A tryptophan sits on a loop of this target, a metal-binding protein from Bacillota, at a site that also offers aromatic side chains on helices and a scattering of charges. Facing it is a 63-residue minibinder. Every structure and effect on binding here is a computed guess, presumably reasonable but not measured.

Target sequence: MDLVKEAIFLGFSGAAVMDTKELVFVPEYRTFCEENLCGCYNVNPACPPESGTAEEMKQRALQYEKTLVLQTMQEDMHDSAQYKKDKLLQNKMTEELAEKMKAEGKTDILIMSAGPYKHNSCMSAYCVDAQKMADAAGMLCWTDDGMVRYFSQILFHE

Starting binder: GLPPISKKEMEEALELIREYLEEQGISEKVIDIIISFLKNNEIPVRKDYAERVAIRALDNVFI

This is the structural model for those sequences.
Amino acid sequence: MDLVKEAIFLGFSGAAVMDTKELVFVPEYRTFCEENLCGCYNVNPACPPESGTAEEMKQRALQYEKTLVLQTMQEDMHDSAQYKKDKLLQNKMTEELAEKMKAEGKTDILIMSAGPYKHNSCMSAYCVDAQKMADAAGMLCWTDDGMVRYFSQILFHE
Amino acid sequence: GLPPISKKEMEEALELIREYLEEQGISEKVIDIIISFLKNNEIPVRKDYAERVAIRALDNVFI
Repeated sequence: MDLVKEAIFLGFSGAAVMDTKELVFVPEYRTFCEENLCGCYNVNPACPPESGTAEEMKQRALQYEKTLVLQTMQEDMHDSAQYKKDKLLQNKMTEELAEKMKAEGKTDILIMSAGPYKHNSCMSAYCVDAQKMADAAGMLCWTDDGMVRYFSQILFHE
Repeated sequence: GLPPISKKEMEEALELIREYLEEQGISEKVIDIIISFLKNNEIPVRKDYAERVAIRALDNVFI
């Protein structure tokens, strides 16, 4: 399966495969989870503290040699309710691609979702710097072009 | 396109972001991390967009 072509076929606006070791992990970002900004801290088993320390989750991610970085892009409506809806769409599309990968024999995969989603830990829980991730993937992240970009990852073995 | 953001304009925009986040009750520790992220990644922040950037940072900074 050509993962990038399949992602574009499913409707992602961007997709790239890169080495997981190119990710930048910032343990200080764990503070966002501990402040419970999203409401899931110590509630969802896929979120901290049950999901693990920043170091434990970093090492979990690094068990996988490759990451498929996935992007959707939406017009910025300046509305937090719309941002939540767009993240849900990103996560549903990621789940669909992950199921296709499993059906083709890639059954040991790890999803980093766009915010908490079902049993998946999000990129914030892994303490990933999303701007540096996008830079390494050759994608735009933060811009002033009137668009909002959302990201998820599917980590997999070579 | 828009003219390049001056260093002074960038600093003023970051201060407006800090003020907005303080009004929302966000801890100083989280605010400092957001400001550092925006500065270190050279995110283009204009004064008239400061509130939008702050809202996005709370919803999207690390995803």

The binder's second and third helices reach that tryptophan, W142, and the target's F32. Below, substituted residues belong to the binder and their contact partners to the target. Each variant is compared with the reference, the best design so far.

What do I55L and D59Y do in the third helix, where I55 grazes S80 and Y83, and D59 contacts both plus K87? The pair ranks better and becomes the reference. L55 settles against H78, D79 and Y83, while Y59 replaces a hydrogen bond to S80 with packing. Either could help by covering more surface.

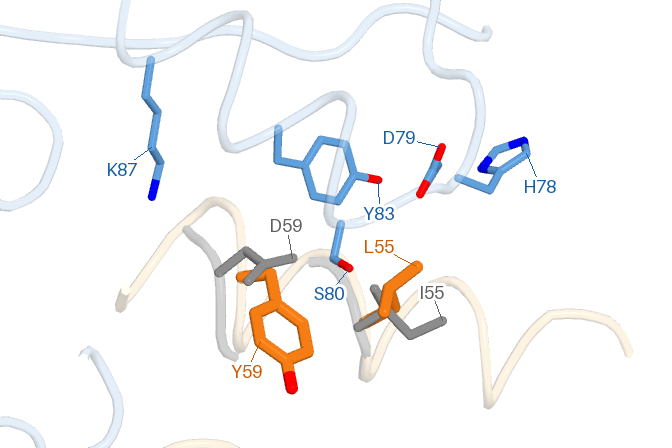
I55L and D59Y near target H78, S80 and Y83, with old side chains gray, new ones orange and target residues blue. Each close-up shows one of several predicted models, with close polar atoms joined by dashes; only those that persist from model to model count as bonds in the text.

How about K29S and F62I? K29 rests on T31, and F62 lies against Y29 and F32. This variant is predicted to impair binding severely. S29 hardly reaches T31 and I62 loses Y29, so lost packing at either position may be responsible.

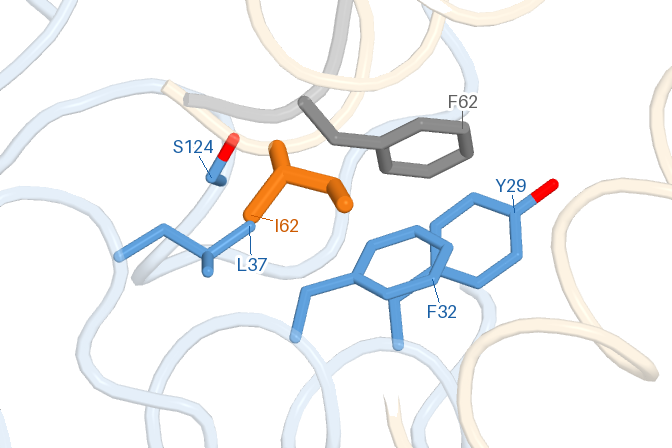
F62I beside target Y29, F32 and S124.

What follows from I33V and R46Y, when I33 touches E28, Y29, T31 and F32, and loop residue R46 has no steady partner? The variant outperforms in silico, and both substitutions carry forward. V33 gives up T31 and Y46 finds no lasting contact, which leaves the gain unexplained.

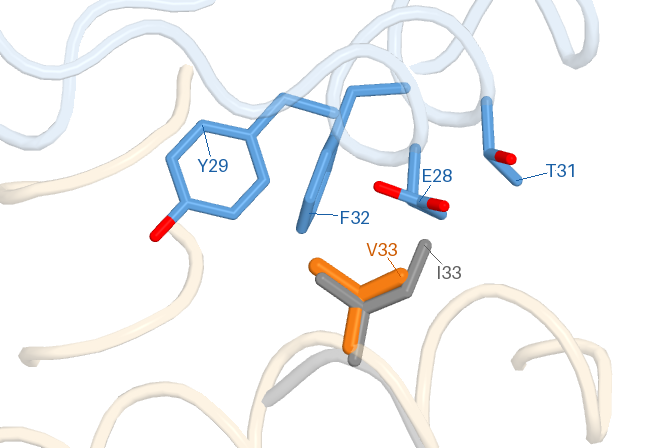
I33V among target E28, Y29, T31 and F32.

At the binder's tail, F62 meets Y29 and F32, and I63 meets F32 and L37. How do F62M and I63V fare? They rank far worse. M62 keeps the same partners, while V63 loses L37. A flexible methionine may replace an aromatic ring poorly, though the shorter valine could also contribute.

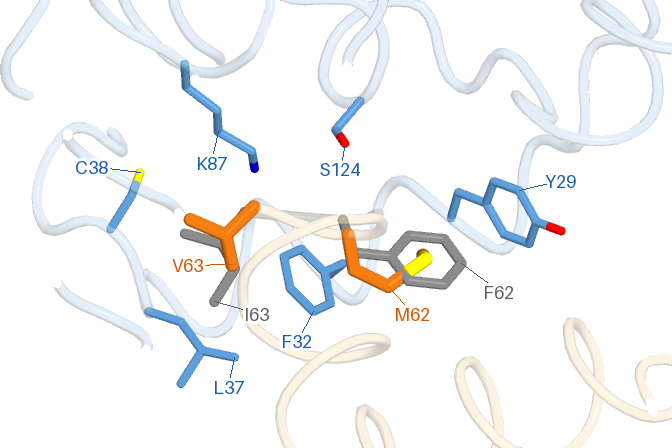
F62M and I63V near target Y29, F32 and L37.

What if that same I63V accompanies N41D, where the second helix hydrogen-bonds to D129 and K132? The combination is computed to be unfavorable. D41 forms a salt bridge with K132 but sits near the negative D129, and V63 only skims the target. Repulsion and looser packing are both plausible costs.

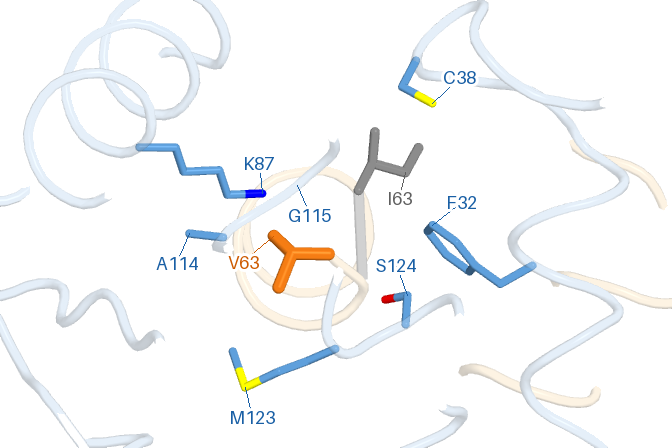
I63V with target F32, K87 and S124.

Do L2F and L55M matter, given that L2 leans on D144 and L55 on H78, D79 and Y83? The ranking barely moves, so the reference stays. F2 adds a backbone hydrogen bond to D144 and M55 retains only H78, perhaps an even trade.

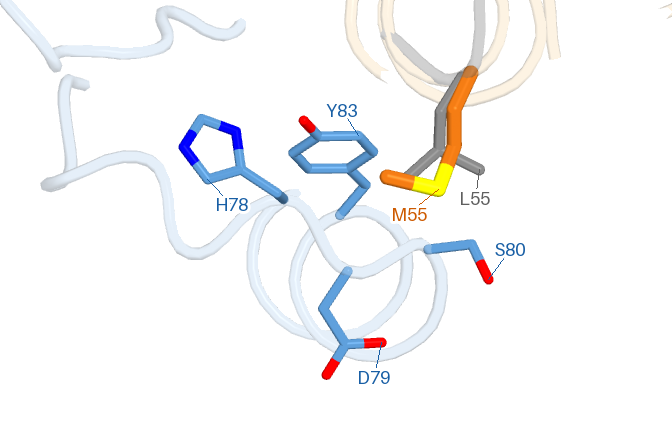
L55M near target H78, D79 and Y83.

V30 nestles among T31, F32, E35 and L37, and I43 touches W142 from a loop. What comes of V30I and I43Y? They are predicted to weaken binding sharply. I30 keeps those neighbors and Y43 adds T143 and D144, but binder L2 loses D144. The added bulk may disturb the surrounding fit.

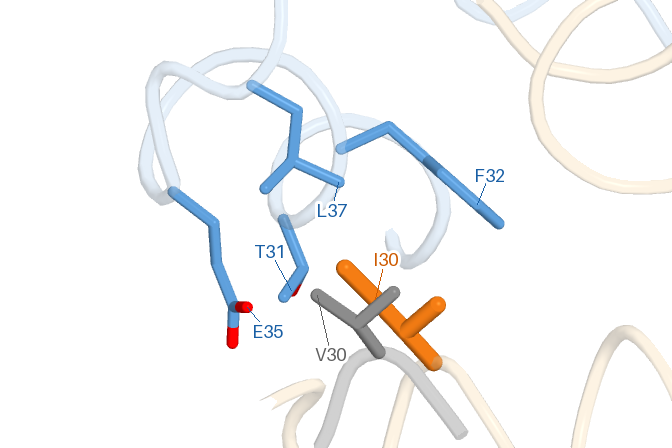
V30I among target T31, F32, E35 and L37.

And L2K with R52K, where L2 touches D144 and R52 hydrogen-bonds to H78? Predicted binding is essentially unchanged, and neither is kept. K2 gains a salt bridge to D144, possibly offsetting the hydrogen bond that K52 lacks.

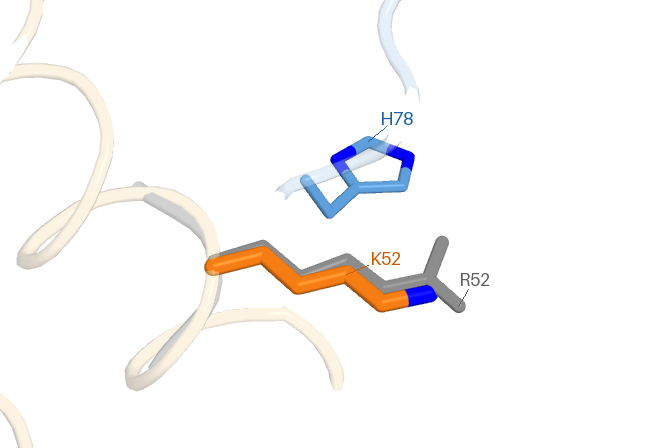
R52K beside target H78.

What happens with F37Y and V53A? F37 lies against D129, Q131 and W142, and V53 also touches W142. Together they are predicted to improve binding and join the reference. Y37 leaves W142 but hydrogen-bonds to the Q131 backbone, while A53 stays on the tryptophan and binder P44 now reaches it. The new hydroxyl may suit this polar patch, or alanine may allow a closer fit.

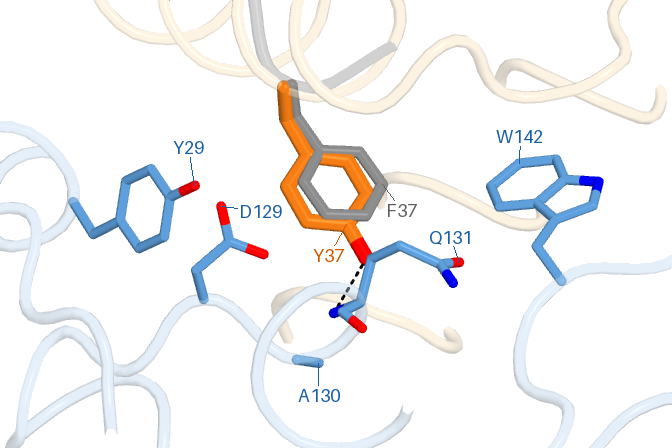
F37Y near target D129, Q131 and W142.

How do V30S and A57P play out, with V30 against F32, E35 and L37, and A57 against W142? The variant underperforms badly in silico. S30 hydrogen-bonds to E35 but loses L37, and P57 still touches W142. Serine offers less nonpolar surface, and proline probably strains the helix.

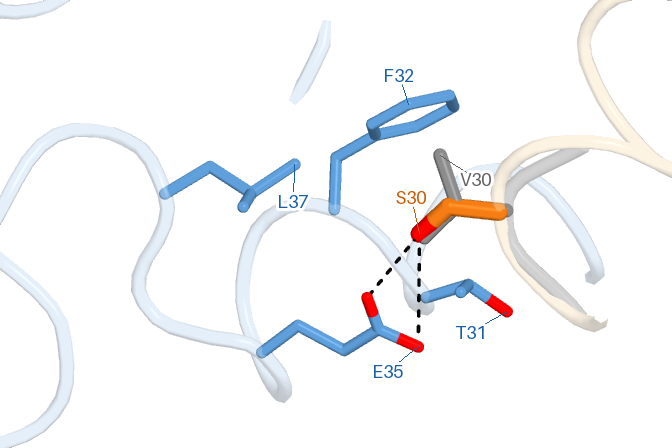
V30S beside target F32, E35 and L37.

In the current reference, R56 pairs with D76, lies on W142 and V148, and hydrogen-bonds to the backbones of T143 and M147. What does R56Q do, alongside L2R next to D144? The pair ranks worse. R2 gains a salt bridge to D144, but Q56 keeps only W142, suggesting that the lost network outweighs the new bridge.

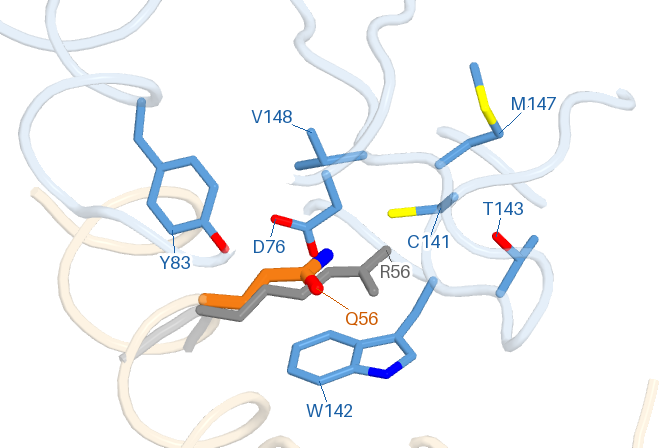
R56Q with target D76, W142, T143 and M147.

What about N41S and N60P? N41 hydrogen-bonds to D129 and K132, and N60 to K87 and the R149 backbone. The result is computed to be strongly unfavorable. S41 loses K132, and P60 packs against Y83, V148 and Y150 without either hydrogen bond. Missing polar contacts or a distorted helix could explain it.

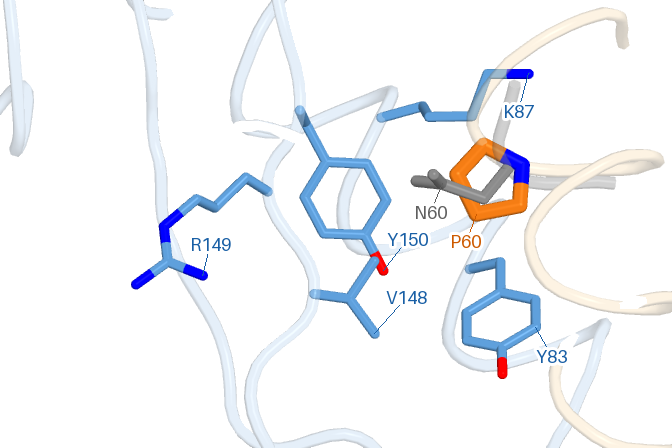
N60P near target Y83, K87 and R149.

Where do V33I and L55Y lead, when V33 touches E28, Y29 and F32, and L55 now only brushes H78 and Y83? They rank about level with the reference, which stays. I33 regains T31, and Y55 packs broadly and hydrogen-bonds to S80. Binder R56 loses its bridge to D76, perhaps cancelling those gains.

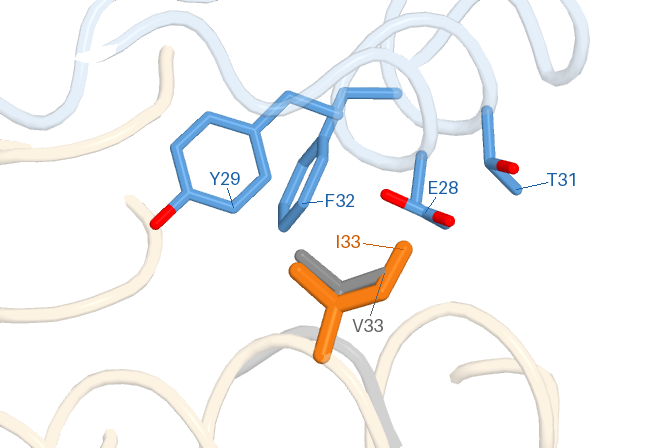
V33I among target E28, Y29, T31 and F32.

Do A57V and I63L shift anything, with A57 on W142 and I63 on L37 and C38? They are computed to be roughly neutral and are left behind. V57 keeps W142 and L63 keeps L37, so these modest hydrophobic swaps seem tolerated.

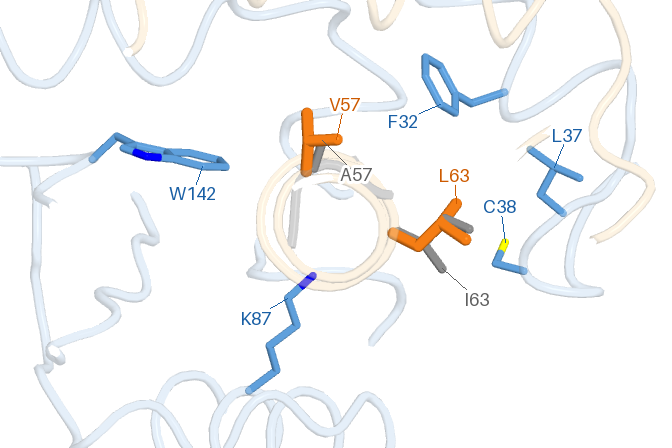
A57V and I63L near target L37, C38 and W142.

What if L55E and R56E put acids in place of the lightly engaged leucine and the arginine paired with D76? This is predicted to weaken binding. E55 makes little contact, while E56 touches Y83 and W142 without arginine's polar links. A negative charge probably suits the neighborhood of D76 poorly.

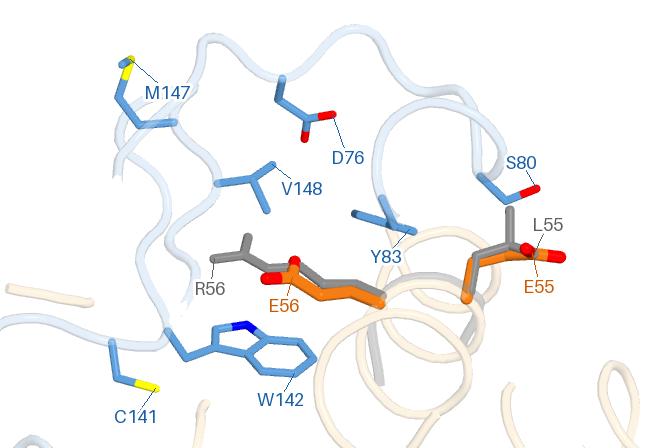
L55E and R56E with target D76, Y83 and W142.

How do L55I and A57S compare, given L55's light touch on H78 and Y83 and A57's contact with W142? The variant roughly ties in silico and is not adopted. Both new side chains only graze the target, suggesting that neither position needs tight packing here.

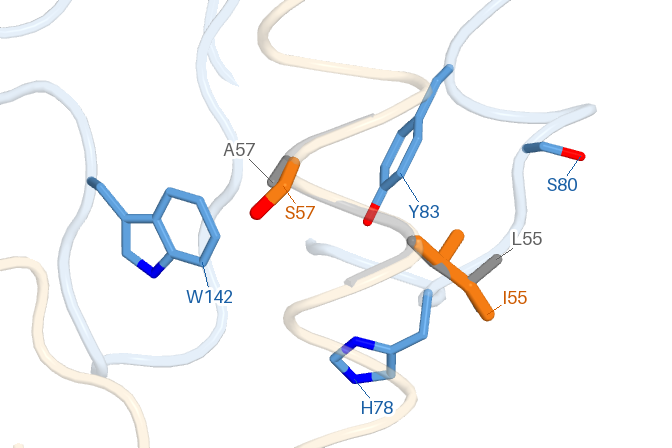
L55I and A57S near target H78, Y83 and W142.

What results from V30Y, at the contact with F32, E35 and L37, plus R56V, in the network around D76 and W142? The pair ranks far worse. Y30 keeps valine's partners, but V56 merely brushes Y83. Valine is likely too short to stand in for arginine, and tyrosine may crowd its own site.

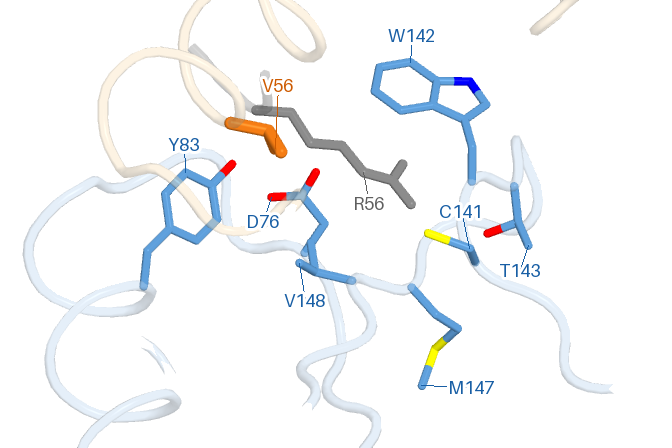
R56V with target D76, Y83 and W142.

And A53V with R56Y, at two positions that both touch W142? The variant underperforms in silico. V53 stays on W142, and Y56 covers W142 and V148 but lacks the salt bridge and backbone hydrogen bonds. Packing alone seems not to replace arginine, though A53V may share the cost.

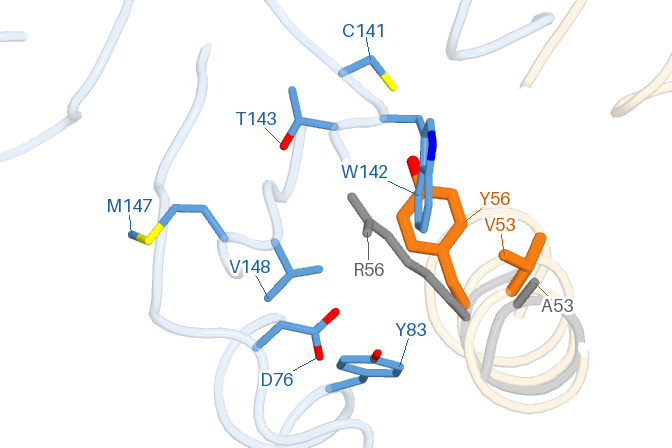
A53V and R56Y near target D76, W142 and V148.

The best design overall carries I33V, F37Y, R46Y, V53A, I55L and D59Y. It ranks far better than the start, and its interface is predicted with confidence.

Final binder: GLPPISKKEMEEALELIREYLEEQGISEKVIDVIISYLKNNEIPVYKDYAERAALRALYNVFI

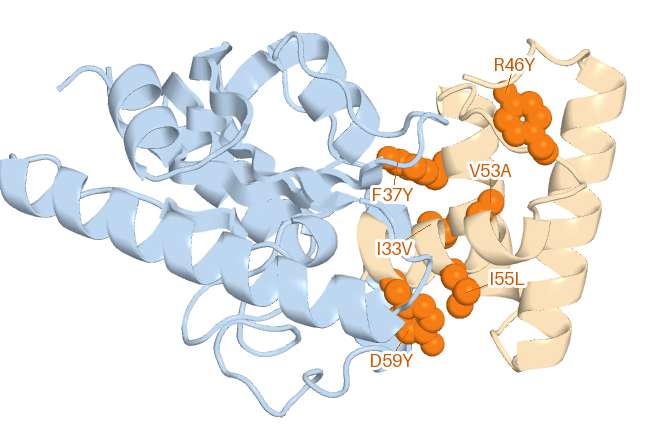
The final complex, with the target pale blue, the binder pale orange and side chains that differ from the start as orange spheres.

What does this target want? Because substitutions come in pairs, lessons about single positions are inferences. Around the target's Y29, F32 and L37, the predictions favor fitted hydrophobic side chains: valine at binder position 30, valine or isoleucine at 33, phenylalanine at 62, and isoleucine or leucine at 63. Around the target's W142, they favor the binder's I43 and a small A53, with R56 reaching across to the target's D76 and backbone. Binder Y37, N41 and N60 supply neutral hydrogen bonds, and Y59 covers the target's S80 and Y83.

Binder positions 2, 52 and 55 appear more forgiving, and extra contacts there need not raise the ranking. The predictions argue against replacing R56 or F62, putting proline in the third helix, or making position 30 bulkier or polar.